Design review of a minibinder against a plant DC-UbP/UBTD2 domain

A cysteine on a helix, with hydrophobic side chains beside it and acidic ones around the rim, marks the binding site on the DC-UbP/UBTD2 N-terminal domain-containing protein from vascular plants. All structures and binding effects described here were computed, and none was tested in the laboratory.

Target sequence: MGCVGSTPAKGDGNAKKIRKPKPWKHPQPITKSELEQMRDEFWDTAPHYGGQKEIWDALRAAAAEPDLSQAQVIVDCAGVIVQNTDLTICYDERGAKYELPKYVLSEPTNMIRDN

Starting binder, 67 residues: NERIIRIIRRFAPLISPRRMYRLLNQFISEEMAERHRREVEGLSEREQRRVTRRYLRILLEYLEANN

Predicted complex (target, then binder):
Amino acid sequence: MGCVGSTPAKGDGNAKKIRKPKPWKHPQPITKSELEQMRDEFWDTAPHYGGQKEIWDALRAAAAEPDLSQAQVIVDCAGVIVQNTDLTICYDERGAKYELPKYVLSEPTNMIRDN
Amino acid sequence: NERIIRIIRRFAPLISPRRMYRLLNQFISEEMAERHRREVEGLSEREQRRVTRRYLRILLEYLEANN
Repeated sequence: MGCVGSTPAKGDGNAKKIRKPKPWKHPQPITKSELEQMRDEFWDTAPHYGGQKEIWDALRAAAAEPDLSQAQVIVDCAGVIVQNTDLTICYDERGAKYELPKYVLSEPTNMIRDN
Repeated sequence: NERIIRIIRRFAPLISPRRMYRLLNQFISEEMAERHRREVEGLSEREQRRVTRRYLRILLEYLEANN
């Protein structure tokens, strides 16, 4: 009987647990300040091109959350459907697509350490 | 913990019946999640949302009592 209450549509994708992107290098070494500027620019700009503000707010919160179990709670509360487990491709329950670059999800391995 | 409560409160308007099942199962019990599922079964979308809001209150009260 285990399949009755747990027959979500295939497009639900929520059987997958989220994880951080694999370690990656940015094409140029960047400072933390530059990374934060890139992130702010992305989050400020992306909602103007589609999706719902509330979903973008949830994705921003999940991306910033270091505890993956808490990030999972945010994703679950918002009704975000995870296509890629590293959160780079997500959908909302209405079918709108949300694409997140790796730099909002994790730091590259080649950060410059200048303060 | 208190951070989970704040997350759930912040995103509460987005929580659908399907998502409520997952939250109840994770934070309270499978039995509570199944009770919610049975109560919403066969109801209209409006009524399912109303029941789900009631279970949201139960979830938050449970988490506050067990912080």

The first mutant combined R19K and F27L in binder helix 2. Arg19 lay against target Asp76 and Gly79, hydrogen-bonded to the Gly79 backbone and formed a salt bridge with Glu93, while Phe27 grazed target Val73. Predicted binding was weaker, and the starting design remained the parent. The mutant had no reliable pose, so neither mutation could be singled out.

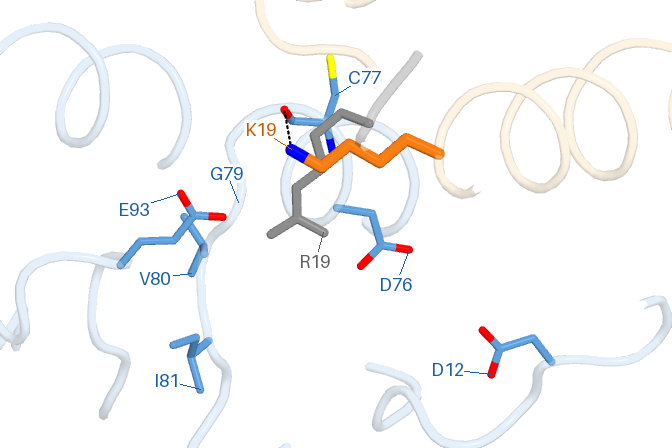
R19K, with the old side chain gray, the new one orange, and target residues including Asp76, Gly79 and Glu93 blue. In every panel, a dashed line is a polar contact in that particular model; the text counts only contacts that most of the models share.

R22I replaced a helix 2 arginine that only brushed target Asn14. The calculation favored it, and it became the parent. The binder shifted, with Ile22 resting on target Gly13 and binder Arg18 reaching target Pro8. A compact hydrophobic side chain may have settled against the glycine more readily than a long, charged one.

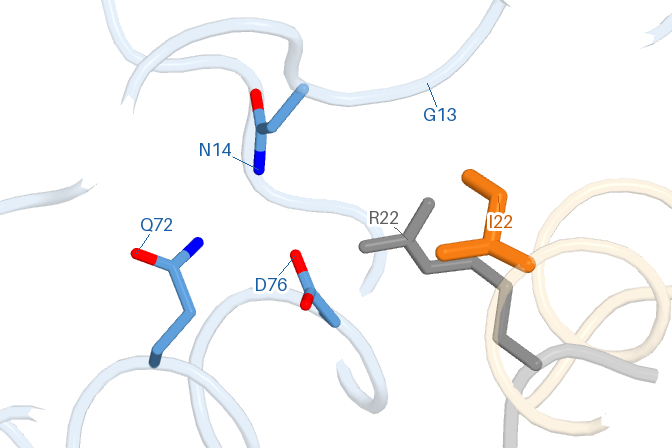
R22I near target Gly13, Asn14, Gln72 and Asp76.

Y21F removed the hydroxyl from a helix 2 tyrosine that leaned on target Lys10. This mutant was predicted to bind much more weakly and was dropped. It could not be placed with confidence. The hydroxyl may have suited the polar surroundings, although the parent showed no hydrogen bond from it to the target.

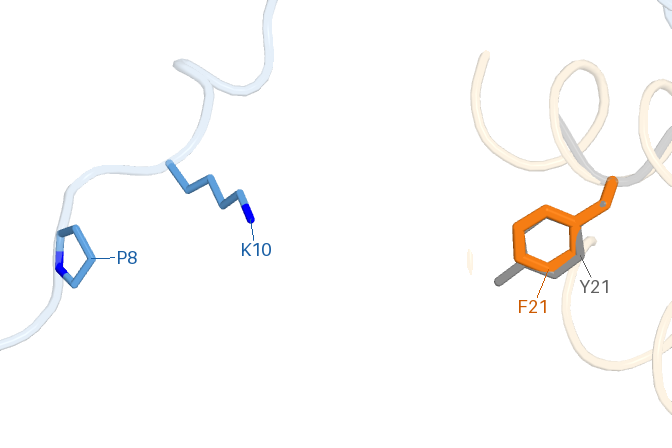
Y21F beside target Pro8 and Lys10.

R6E in helix 1 and N25D in helix 2 changed residues with no lasting target contact. Together they were expected to enhance affinity, and both were carried forward. Neither new side chain engaged the target. Binder Arg19 gained a salt bridge to target Asp76, while binder Arg3 lost its hydrogen bond to target Gln70 and binder Arg18 left target Pro8. Less charge repulsion within the arginine-rich binder may have helped, but the mutations were not separated.

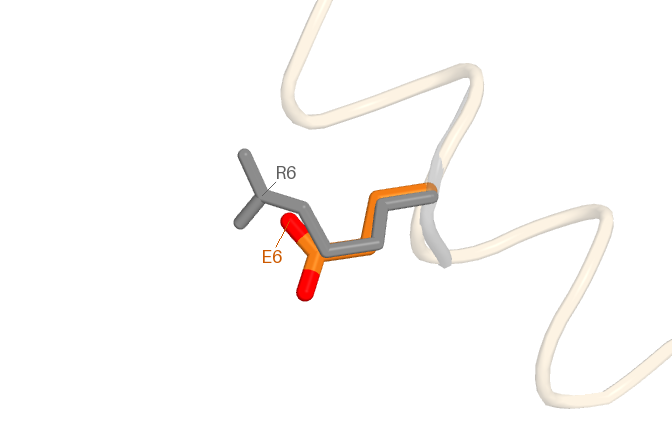
R6E, with no target residue near enough to draw.

E41F put an aromatic ring on a binder loop, where the glutamate had no persistent target contact. It was strongly disfavored by the calculation. Phe41 found no partner either. Binder Tyr21 picked up contact with target Lys10, but binder Ile4 came off target Val73 and the Arg19 bridge to target Asp76 disappeared, suggesting an indirect effect on how the binder sat.

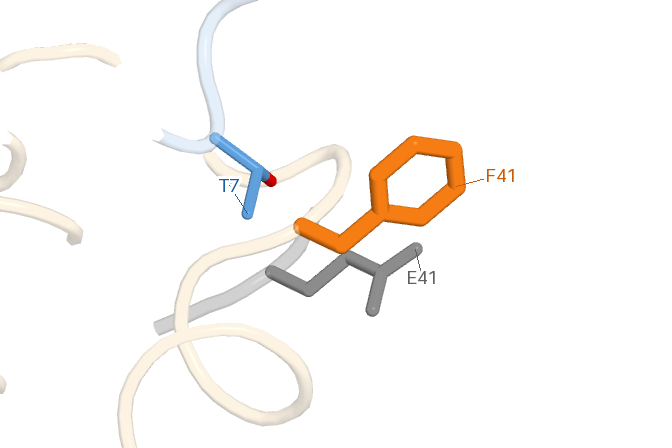
E41F near target Thr7.

R19Y and I22S came together in helix 2. In the parent, Arg19 bridged target Asp76 and Glu93, lay against Gly79 and hydrogen-bonded to the Val80 backbone, while Ile22 touched target Gly13. The pair was predicted to destabilize the complex greatly, and no dependable pose emerged. A rigid ring at 19, lost hydrophobic surface at 22, or both could have been responsible.

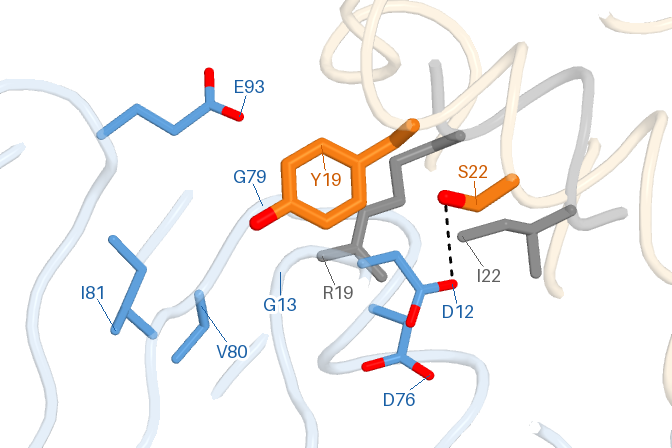
R19Y and I22S among target residues including Gly13, Asp76, Gly79 and Glu93.

R53Q neutralized a helix 4 arginine that made no regular contact with the target. Predicted binding was far weaker, so the parent was retained. Gln53 also stayed off the target, and binder Arg19 lost its bridge to target Asp76. The contacts did not explain how the effect reached the interface.

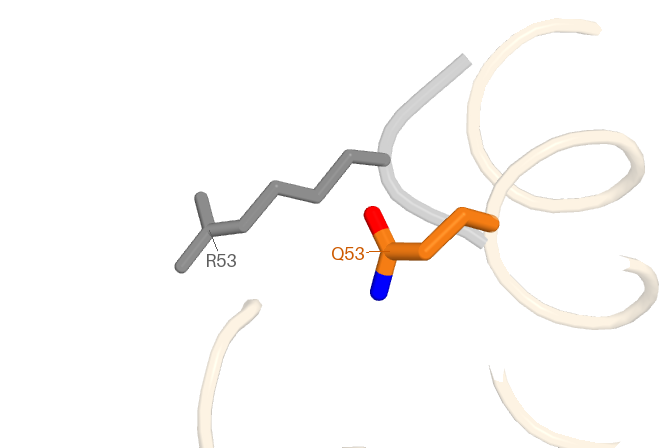
R53Q, with no target residue within drawing range.

E2K reversed a charge at the start of helix 1, where Glu2 had no steady partner on the target. Expected affinity was essentially unchanged, and the mutation was not kept. Lys2 likewise stayed out of the interface.

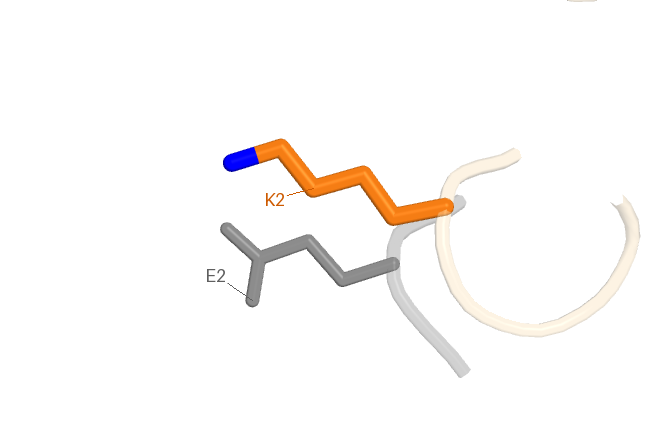
E2K, with no target residue close by.

S16R and R19K altered the binder loop serine that hydrogen-bonded to target Glu93 and the arginine that bridged target Asp76 and Glu93. The calculation heavily disfavored this mutant. Arg16 formed a salt bridge with Glu93, but Lys19 kept only a contact with target Gly79. The new charge pair apparently could not replace the earlier polar network, though the cost of each mutation was unresolved.

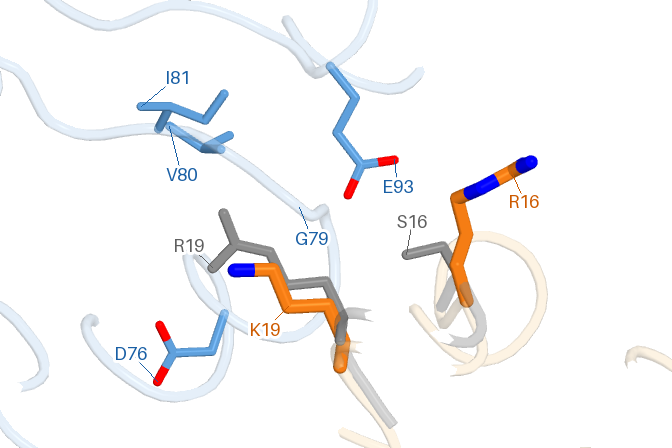
S16R and R19K with target Asp76, Gly79, Val80, Ile81 and Glu93.

I7A shortened a helix 1 isoleucine nestled against target Gln70, Val73 and Ile74. It was expected to reduce affinity sharply. No reliable binding arrangement remained, probably because a methyl group could not cover this largely hydrophobic patch.

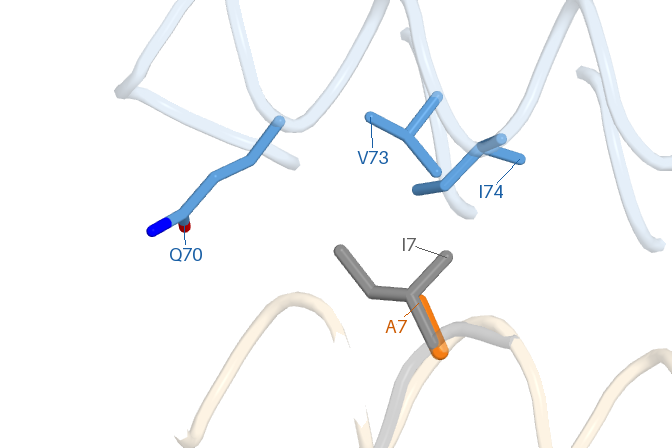
I7A laid onto the parent's pose, beside target Gln70, Val73 and Ile74.

I7T exchanged the same isoleucine, on the same patch, for threonine. Predicted binding was again much weaker, and Ile7 stayed. The pose was uncertain here too. Threonine keeps the branching but is smaller and polar, so both results suggested a need for hydrophobic bulk.

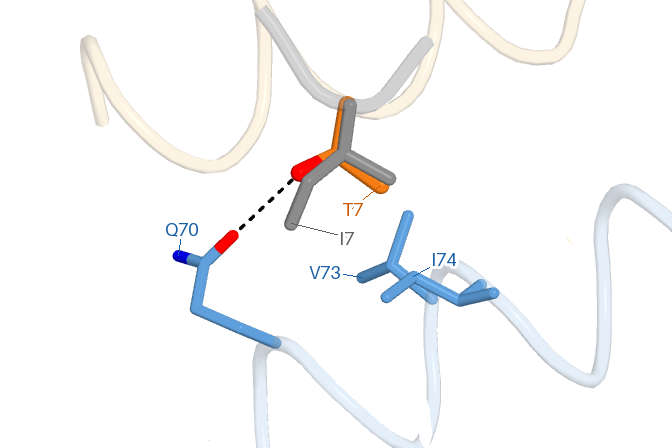
I7T facing target Gln70, Val73 and Ile74.

R19A removed the side chain that bridged target Asp76 and Glu93 and contacted Gly79 and the Val80 backbone. The mutant was predicted to bind far more tightly and became the parent. Ala19 only skimmed target Asp76, Cys77 and Glu93, but binder Ile22 now pressed against Asp76, and binder Arg3 recovered its hydrogen bond to target Gln70. A small residue probably let helix 2 seat better, outweighing salt bridges whose formation requires stripping water from charged groups.

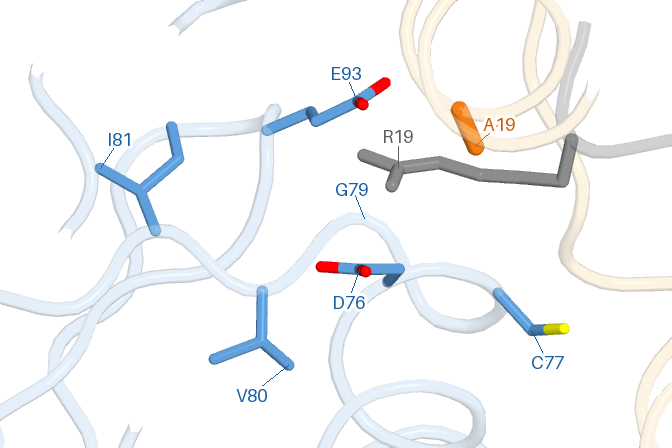
R19A amid target residues including Asp76, Cys77, Gly79 and Glu93.

R3N and R18F replaced arginines in helices 1 and 2. Arg3 paired with target Glu65 and hydrogen-bonded to Gln70, while Arg18 lay along target Ile81 and paired with Glu93. Predicted binding hardly moved, and the parent stood. Asn3 still touched Gln70, Phe18 covered target Gly79, Ile81 and Glu93, and binder Phe11 reached target Cys77. Added packing may have offset the lost polar bonds.

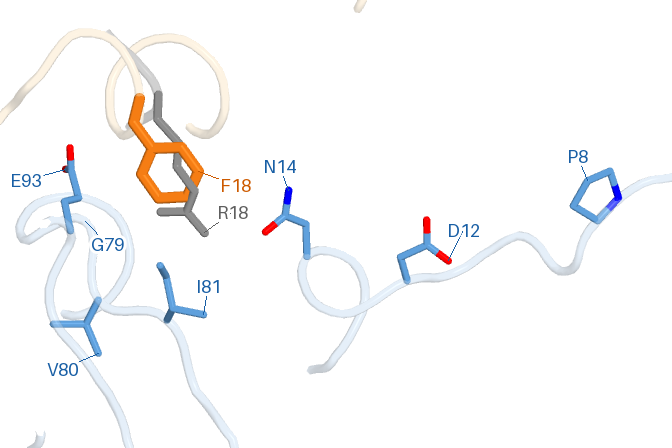
R18F with target residues including Gly79, Ile81 and Glu93.

E34N in helix 3 and S44D in a binder loop changed residues outside the interface. The calculation showed no real preference, and neither was adopted. Both new side chains remained free of the target, and the hydrogen bond from binder Arg3 to target Gln70 lapsed at little apparent cost.

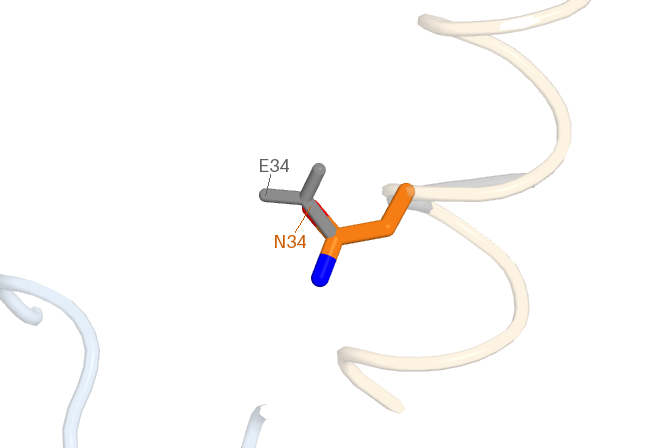
E34N, with the parent laid onto the mutant's pose and no target residue nearby.

I15V trimmed a binder loop residue that rested on target Cys77. It was predicted to bind about as tightly as the parent, which was kept. Val15 held the cysteine contact, suggesting that a slightly smaller aliphatic group sufficed, although the Arg3 hydrogen bond to target Gln70 was absent.

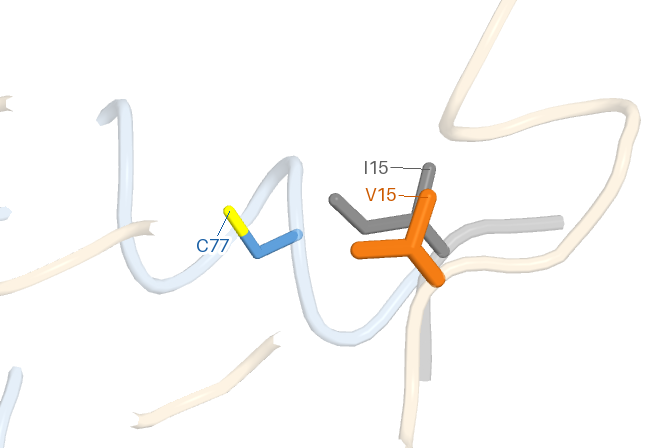
I15V against target Cys77.

Q26K and R53Q changed a helix 2 glutamine that lightly touched target Asp76 and the helix 4 arginine outside the interface. Expected affinity stayed level, and the pair was not carried forward. Lys26 formed a salt bridge with Asp76, while Gln53 made no lasting contact. Either the bridge compensated for R53Q, or that mutation's earlier cost may have depended on the Arg19 parent.

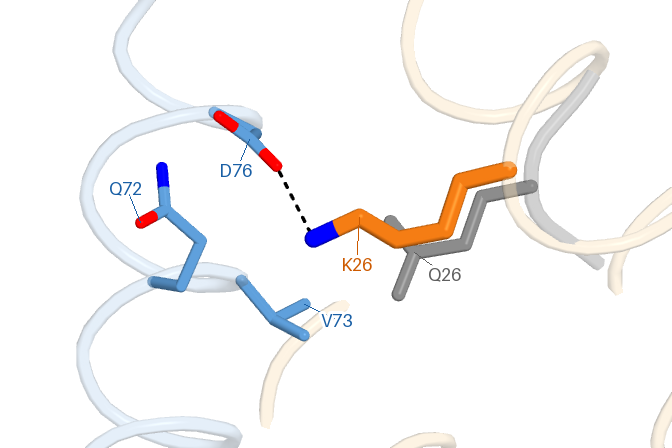
Q26K near target Gln72, Val73 and Asp76.

P17M replaced the proline at the start of helix 2, which had no sustained target contact. It was predicted neither to stabilize nor to destabilize the complex appreciably, and was set aside. Met17 gained no partner, and binder Arg3 again lost its hydrogen bond to target Gln70.

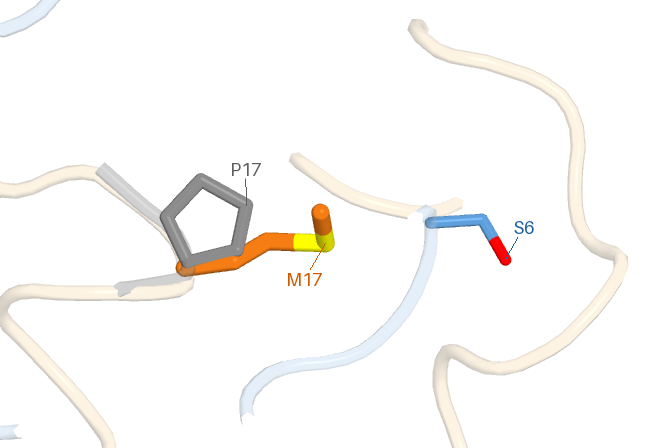
P17M near target Ser6.

A19L enlarged the alanine that skimmed target Asp76, Cys77 and Glu93, and Q48M changed a helix 4 residue outside the interface. The pair was expected to reduce affinity greatly and gave no trustworthy pose. Crowding by leucine would fit the other results at position 19, although Q48M could have contributed.

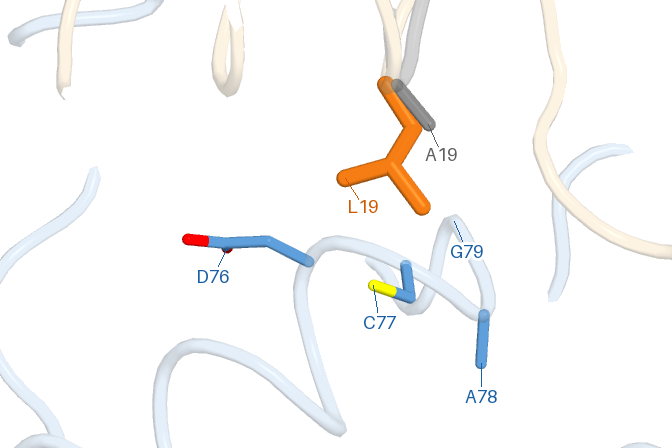
A19L laid onto the parent's pose, beside target Asp76, Cys77, Ala78 and Gly79.

The best design carried R6E, R19A, R22I and N25D, and was predicted to bind far more tightly than the starting binder, with a confidently modeled interface.

Final binder: NERIIEIIRRFAPLISPRAMYILLDQFISEEMAERHRREVEGLSEREQRRVTRRYLRILLEYLEANN

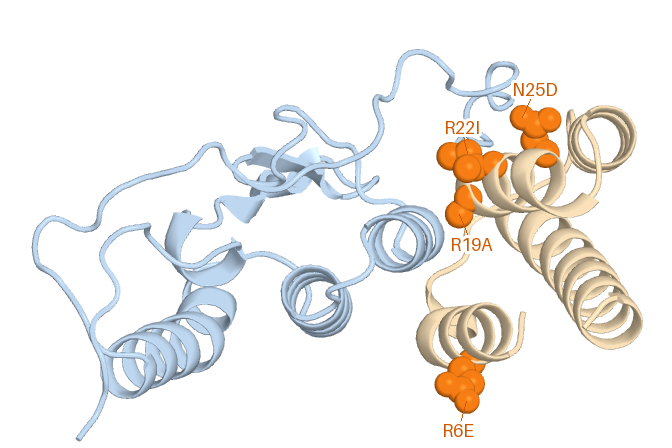
The final complex, with the target pale blue, the binder pale orange and the mutated side chains as orange spheres.

Overall, the predictions favored a hydrophobic face over the target helix bearing Val73, Ile74 and Cys77. Binder Ile7 needed its nonpolar bulk. Around it, binder Ile4 and Phe27 met target Val73, Phe11 covered target Ala58, Ala61 and Ile74, and Leu14 met target Glu54 and Ala78. Binder Ile15 and Leu23 lay against the cysteine, with valine tolerated at 15. In helix 2, the calculation preferred alanine at 19, isoleucine over arginine at 22, and tyrosine over phenylalanine at 21.

At the acidic rim, binder Arg3 paired with target Glu65, and Ser16 and Arg18 engaged target Glu93, though the arginines could be traded together for asparagine and phenylalanine, and more salt bridges did not reliably mean stronger predicted binding. The predictions argued against small or polar residues at 7, against long or bulky ones at 19, and against assuming that positions outside the interface, such as 41 and 53, were free to change.